# Designing a minibinder for a Flavobacterium tail tube protein

The binder covers a largely hydrophobic surface of the Flavobacterium tail tube protein, formed by its N-terminal segment, a short helix, and neighboring loops and strands. No experiment backs the structures or binding outcomes described here; all are predictions.

Target sequence: MKQLTLQEAMNFLPLVTNGNGVALNGSFKAKSKVLYIAGLGADLAANNNNIIIQDTKKKIGLTNFDGGNKLNKGRSILITGMRILWDTTVDVTPLTALWKGEAPAAFKNGEFKVGTLAAGDLFESPINPFAKYNAATSVEDEIKPVVPFMIPEDVEFYIQLIPAAAAAVDQAYRIEFDCIEFTAANKA

Starting binder, 66 residues: SMLDYEAALRYVEERVEGAETLEEFMSAYVKAVIEYFSDRDLPLGDYREEFVRRSMRRFPRWFRED

The predicted pose of the binder on its target:
């Protein structure tokens, strides 16, 4: 079992900033959230496998990410867990999906990344660990804990779902992030 | 206000005791620490390193000294 040294542990416990990259050794506000974004696998290639782009807008059933692929100053998000859900029903849309499916082979053999243009990948994993559906019980996968990582304020970030082969039209996905949203306490 | 390290460590301990993997531990640990400091308006940055050092002694399953 891997154990962490002080330096390794310090890399995982983030500093809260006031939205301009200056660490504040003061108050902050933190709110637990589940962020989500859903789409069709066939649309990913047109956006370089990015599931969030500058034009992404909050819409019930599709995403509660607000502001596209860049957080406003004073806002950062710590990802603490995630899951990926799938539906391959004929004519499926993210709004009609029941999320009762295993990841298609194109995605099960693919990769999932979150990062920023400035720092590169903050999280990288094969999709397969997140692509489980218990067919015996018809129970969708639970949000899987991850070693936390921070999407910082005021920088362009990416979330990529990278299939190993071209996705078919009837392949819907939904990614859910268990997270904590930070805002500076003196924002008002 | 000064951090009560023992109270904070007990709060965290209750929330991490079920962890079976490093991912489970660190996810629960970071959430618990942030919650404790945020709810009490405590400046996490001022305490972060010392709190981690004390956590290493409290949760030796997940940490080691170099």
């Amino acid at each position: 079992m891997k154990q962490l040294t002080l330096q390794e542990a310090m890399n995982f416990l983030p500093l809260v900033t006031n939205g301009n990259g200056v660490a504040l050794n003061g108050s902050f506000k933190a709110k637990s959230k589940v962020l989500y974004i859903a789409g069709l696998g066939a649309d990913l290639a047109a956006n370089n496998n990015n599931i969030i782009i500058q034009d992404t807008k909050k819409k019930i059933g599709l995403t509660n990410f607000d502001g596209g692929n860049k957080l406003n100053k004073g806002r950062s998000i710590l990802i603490t867990g995630m899951r990926i859900l799938w539906d391959t029903t004929v004519d499926v849309t993210p709004l009609t999906a029941l999320w009762k499916g295993e990841a298609p082979a194109a995605f099960k053999n693919g990769e999932f990344k979150v990062g920023t243009l400035a720092a590169g990948d903050l999280f990288e994993s094969p999709i397969n660990p997140f692509a489980k559906y218990n067919a015996a019980t018809s129970v969708e996968d639970e949000i899987k804990p991850v070693v936390p990582f921070m999407i910082p304020e005021d920088v362009e970030f990416y979330i990529q779902l990278i299939p190993a082969a071209a996705a078919a039209v009837d392949q819907a996905y939904r990614i859910e992030f268990d997270c904590i949203e930070f805002t500076a306490a003196n924002k008002a | 206000s000064m951090l009560d390290y023992e109270a904070a460590l007990r709060y965290v301990e209750e929330r991490v005791e079920g962890a079976e993997t490093l991912e489970e531990f660190m996810s629960a640990y970071v959430k618990a620490v942030i919650e404790y400091f945020s709810d009490r308006d405590l400046p996490l940055g001022d305490y972060r390193e010392e709190f981690v050092r004390r956590s290493m002694r409290r949760f030796p399953r997940w940490f080691r000294e170099d």

Each round alters the incumbent, the best design so far. Residues belong to the binder unless marked as the target's.

## Round 1

Q: What follows from E to G at position 23, E to R at position 24 and R to V at position 64? In helix 2, E23 touches target V146 and E24 touches target P145. In the terminal loop, R64 lies against target Q3 and T5.

A: The variant is predicted to bind far worse. V64 preserves the old contacts and R24 gains a salt bridge to target E142, but G23 only grazes the surface. Glycine may also destabilize the helix.

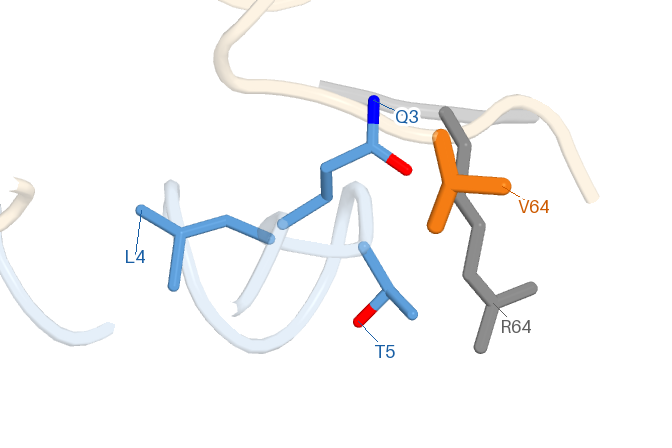
R to V at position 64 beside target Q3, L4 and T5, with the old side chain gray, the new one orange and target residues blue. Each close-up shows one of several predicted models, with close polar atoms joined by dashes; the description keeps to bonds found in a majority of the models.

## Round 2

Q: How do E to L at position 35 and S to N at position 38 fare in helix 2? E35 has no lasting contact, while S38 touches target F28 and hydrogen-bonds to the backbone of target A30.

A: The prediction is about level, so the incumbent stays. L35 reaches target I180 and N38 keeps the hydrogen bond, but D46 loses target N25. Gains and losses may cancel.

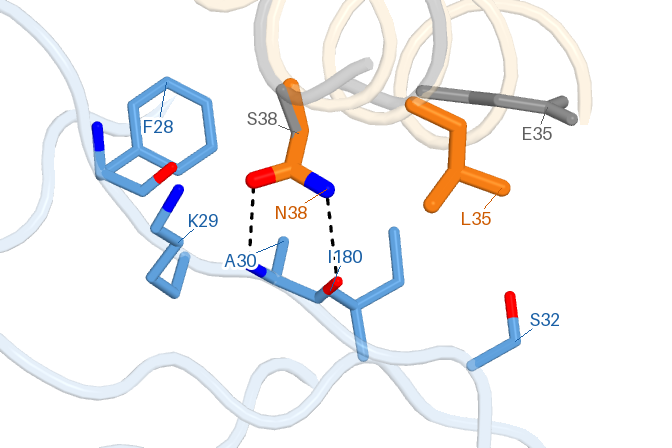
S to N at position 38 and E to L at position 35, near target F28, A30 and I180.

## Round 3

Q: In helix 3, L44 rests on target F28 and G45 skims target L15 and N25. What comes of L to A at position 44 and G to D at position 45?

A: The pair is computed to be unfavorable. A44 no longer reaches target F28, and D45 finds no steady partner. Alanine may be too short here, although contacts also rearrange elsewhere.

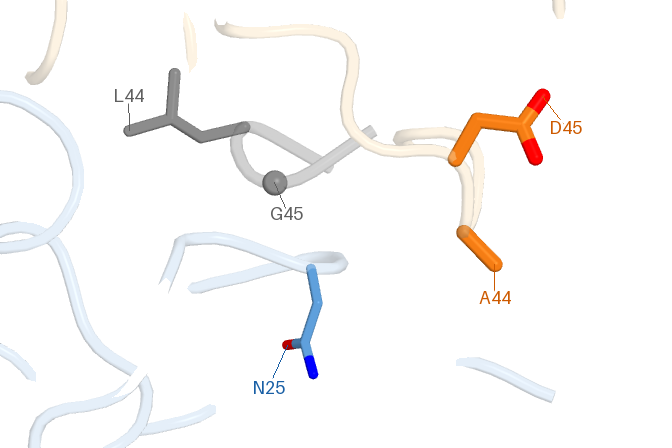
L to A at position 44 and G to D at position 45 near target N25, with the old binder laid onto the new pose.

## Round 4

Q: What about E to K at position 23, M to I at position 26 and F to D at position 63? E23 touches target V146, M26 meets target L4 and F12, and F63 meets target L4 and A9.

A: This design scores far below the incumbent. It has no reliable modelled placement, so contacts cannot explain the result. Putting a charge against hydrophobic target L4 is one plausible cost.

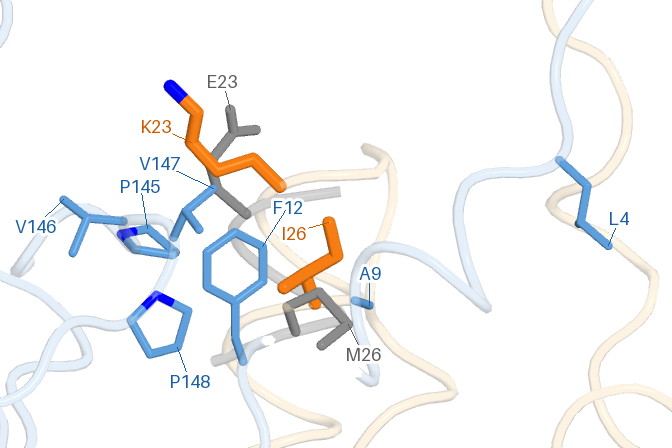
M to I at position 26 and E to K at position 23, with target L4, F12 and V146.

## Round 5

Q: E23 touches target V146, and loop residue P43 lies against target N25 and G26. What do E to M at position 23 and P to V at position 43 do?

A: A weaker binder is expected. M23 spreads across target P145, V146 and V147, but V43 loses target G26 and L44 leaves target F28. Proline may have been holding the loop in shape.

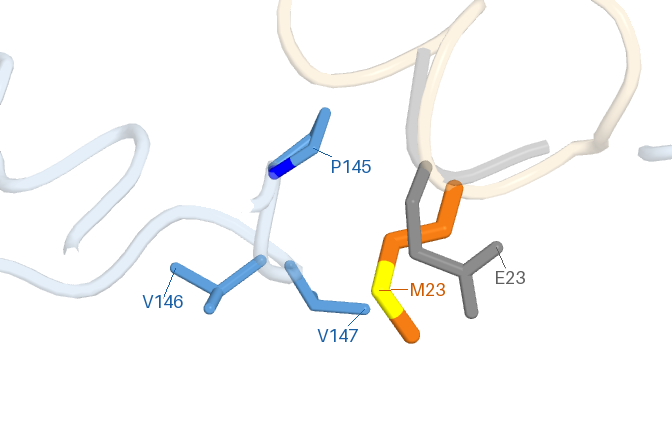
E to M at position 23 beside target P145, V146 and V147.

## Round 6

Q: What results from M to A at position 26, S to N at position 38 and V to I at position 52? M26 contacts target L4 and F12, S38 contacts target F28 and A30, and V52 in helix 3 contacts target L6 and M10.

A: The variant comes out ahead in the prediction and becomes the incumbent. I52 adds target A9 and L13, A26 fits against target F12 and V147, and N38 keeps the hydrogen bond. Fuller hydrophobic packing on the target helix may help, though no change is isolated.

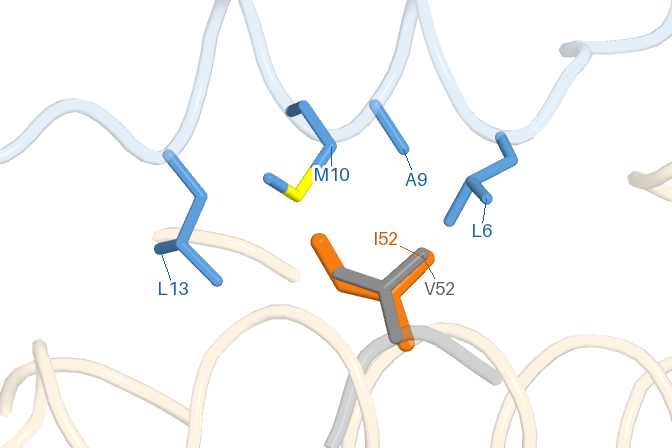
V to I at position 52 among target L6, A9, M10 and L13.

## Round 7

Q: V30 in helix 2 sits among target F12, L13, L78 and P148, and L44 rests on target F28. How do V to N at position 30 and L to M at position 44 fare?

A: Predicted binding is far worse. N30 retains only target P148, and M44 loses target F28. A polar amide probably suits this oily hollow poorly, though either change could contribute.

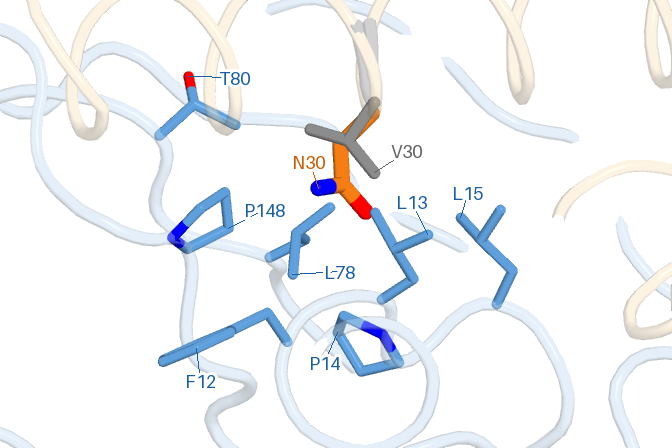
V to N at position 30 among target F12, L13, L78 and P148.

## Round 8

Q: What follows from L to Q at position 22, A to M at position 26 and I to V at position 52? L22 in helix 2 touches target K2, L4 and V147, A26 touches target F12 and V147, and I52 lies along the target helix.

A: The design scores below the incumbent. Q22 hardly reaches its neighbors, M26 regains target L4, and V52 gives up target A9 and L13. Thinner hydrophobic packing is a likely cause.

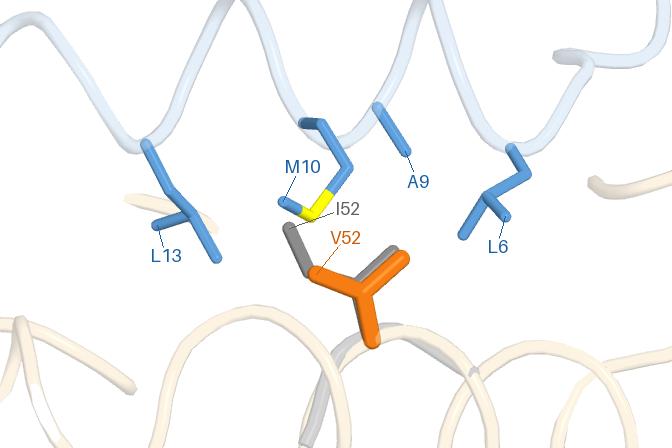
I to V at position 52 among target L6, A9, M10 and L13.

## Round 9

Q: How about L to Q at position 22, N to S at position 38 and R to L at position 48? L22 touches target K2, L4 and V147. N38 hydrogen-bonds to the backbone of target A30, and R48 in helix 3 to that of target M10 and L13.

A: The combination is computed to be unfavorable. Q22 loses target V147, and neither S38 nor L48 makes those hydrogen bonds. L48 still touches target M10 and L13, suggesting that packing may not replace arginine's polar contacts.

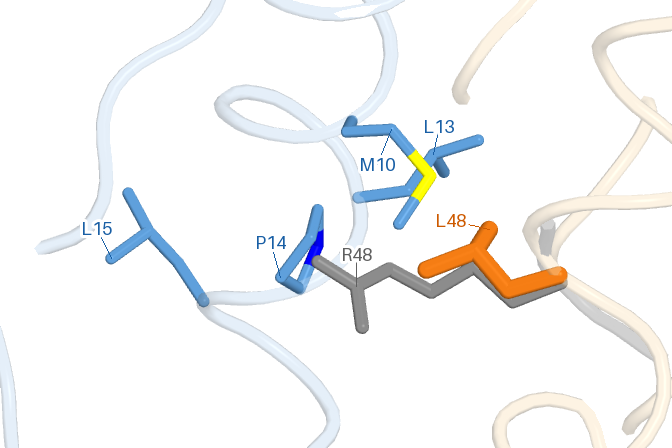
R to L at position 48 beside target M10, L13, P14 and L15.

## Round 10

Q: L22 touches target K2, L4 and V147, and V33, further along helix 2, touches target L13. What do L to V at position 22 and V to H at position 33 do?

A: The variant is predicted to bind better, and both changes carry forward. V22 loses target V147, H33 keeps target L13, and F25 gains target L4. These modest shifts do not clearly explain the gain.

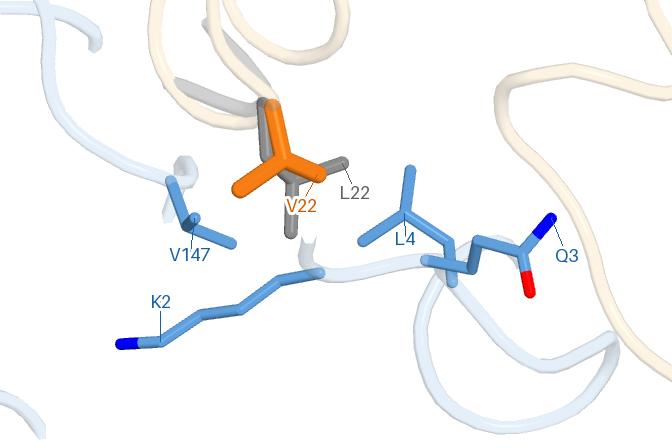
L to V at position 22 near target K2, L4 and V147.

## Round 11

Q: What comes of E to L at position 49 and R to N at position 64? E49 in helix 3 touches target M10, and R64 lies against target Q3 and T5.

A: This pair comes out behind in the prediction. L49 gains target L6 as R53 loses it, and N64 keeps only its backbone hydrogen bond to target L4. Lost packing in the terminal loop may be responsible.

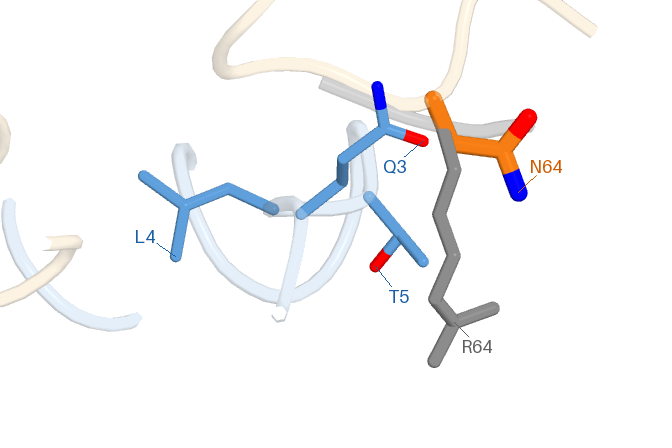
R to N at position 64 beside target Q3, L4 and T5.

## Round 12

Q: How do V to L at position 22, V to A at position 30 and E to L at position 35 fare? V22 touches target K2 and L4, V30 touches target F12, L13, L78 and P148, and E35 has no steady partner.

A: A far weaker binder is expected. L22 keeps the same neighbors, A30 retains only target P148, and L35 finds no lasting contact. I34 and L44 both lose target L13, suggesting a loosened central patch.

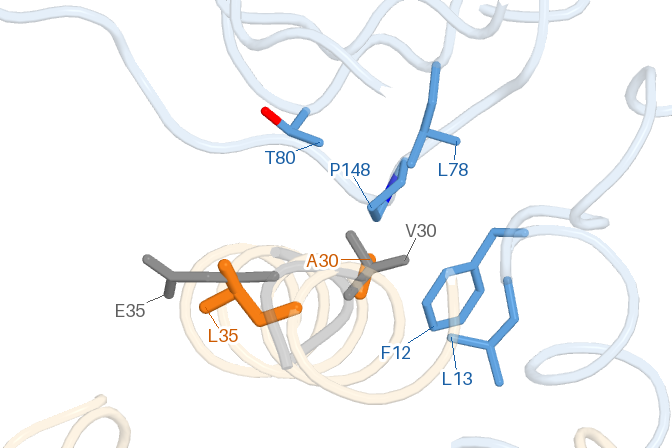
V to A at position 30 and E to L at position 35, with target F12, L13, L78 and P148.

## Round 13

Q: What about just V to L at position 22 and V to A at position 30? Again, V22 starts against target K2 and L4, and V30 in the hollow by target F12.

A: The design scores above the incumbent and replaces it. L22 adds target Q3 and V147, A30 and Y29 touch target F12, and A26 reaches target L4, perhaps because helix 2 settles differently. Only position 35 differs from round 12, implicating leucine there in this background. It was tolerated in round 2, and its own contacts do not explain the penalty.

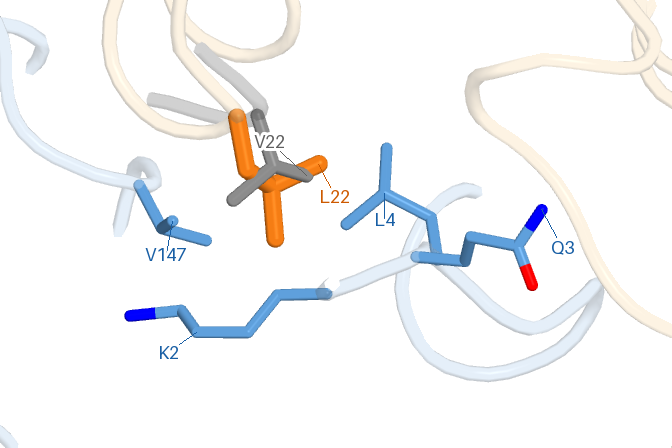
V to L at position 22 near target K2, Q3, L4 and V147.

## Round 14

Q: What results from E to T at position 24, I to F at position 34 and R to N at position 64? E24 touches target P145, I34 in helix 2 meets target L13, I180 and F182, and R64 meets target Q3 and T5.

A: The changes are computed to be strongly unfavorable. F34 adds target F28 and L78, but F25 and A26 lose target L4, T24 only brushes target P145, and N64 loses target T5. The bulky ring may displace helix 2, though its effect is not isolated.

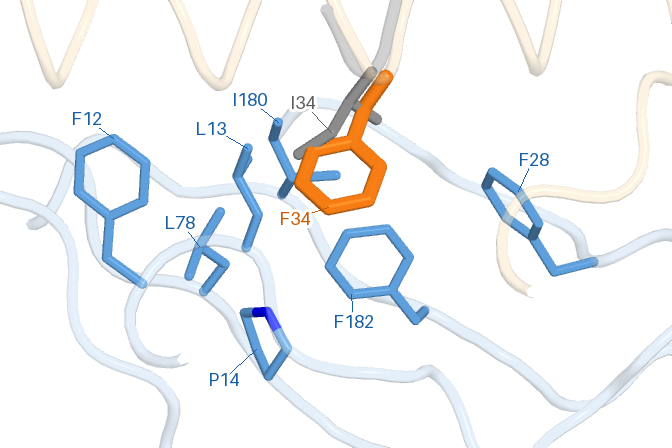
I to F at position 34 among target L13, F28, L78, I180 and F182.

## Round 15

Q: What do S to Q at position 27, N to S at position 38 and I to A at position 52 do? S27 hydrogen-bonds to the backbone of target T80 and N38 to that of target A30, while I52 covers target L6, A9 and M10.

A: The variant comes out far behind in the prediction. Both hydrogen bonds survive, but A52 reaches only target L6. Reduced packing there is a plausible cause, consistent with rounds 6 and 8.

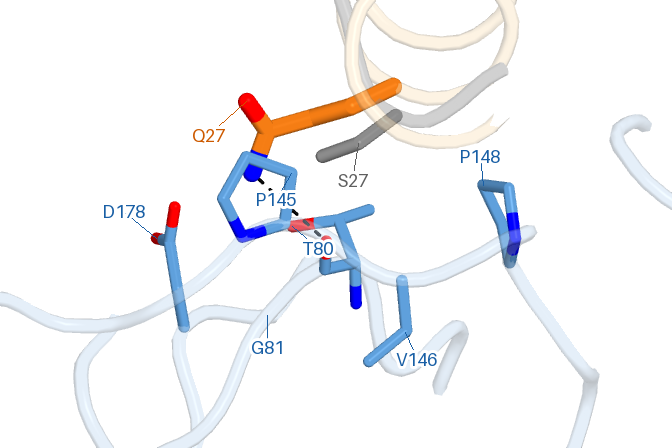
S to Q at position 27 near target T80, P145 and D178.

## What the predictions favor

The best design comes from round 13 and is predicted to bind far better than the start, with a confidently modelled interface. It carries M to A at position 26, V to A at position 30, V to H at position 33, S to N at position 38 and V to I at position 52.

Its sequence: SMLDYEAALRYVEERVEGAETLEEFASAYAKAHIEYFNDRDLPLGDYREEFIRRSMRRFPRWFRED

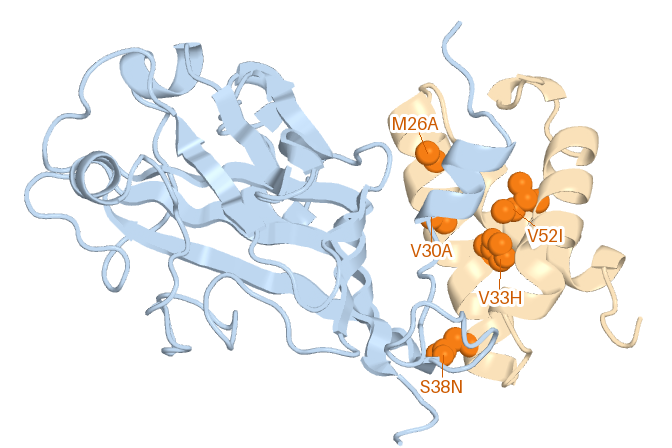
The whole complex, with the target pale blue, the binder pale orange and side chains that differ from the start as orange spheres.

The predictions favor hydrophobic side chains sized to their sites: leucine or valine at position 22 against target L4, small residues at 26 and 30 by target F12, I34 against target I180 and F182, L44 on target F28, and I52 along the target helix. Around this core, S27 and N38 hydrogen-bond to the target backbone, K31 pairs with target D178, and R48 lies over target M10 and L13. Positions 60 to 64 hold the target's N-terminal segment through backbone hydrogen bonds.

Because the changes came in groups, individual preferences remain inferences. The predictions generally disfavor polar residues at 22, 30 or 63, glycine at 23, extra bulk at 34, alanine at 52, and replacing P43, L44, R48 or R64. They also favor keeping E35 when position 30 is alanine.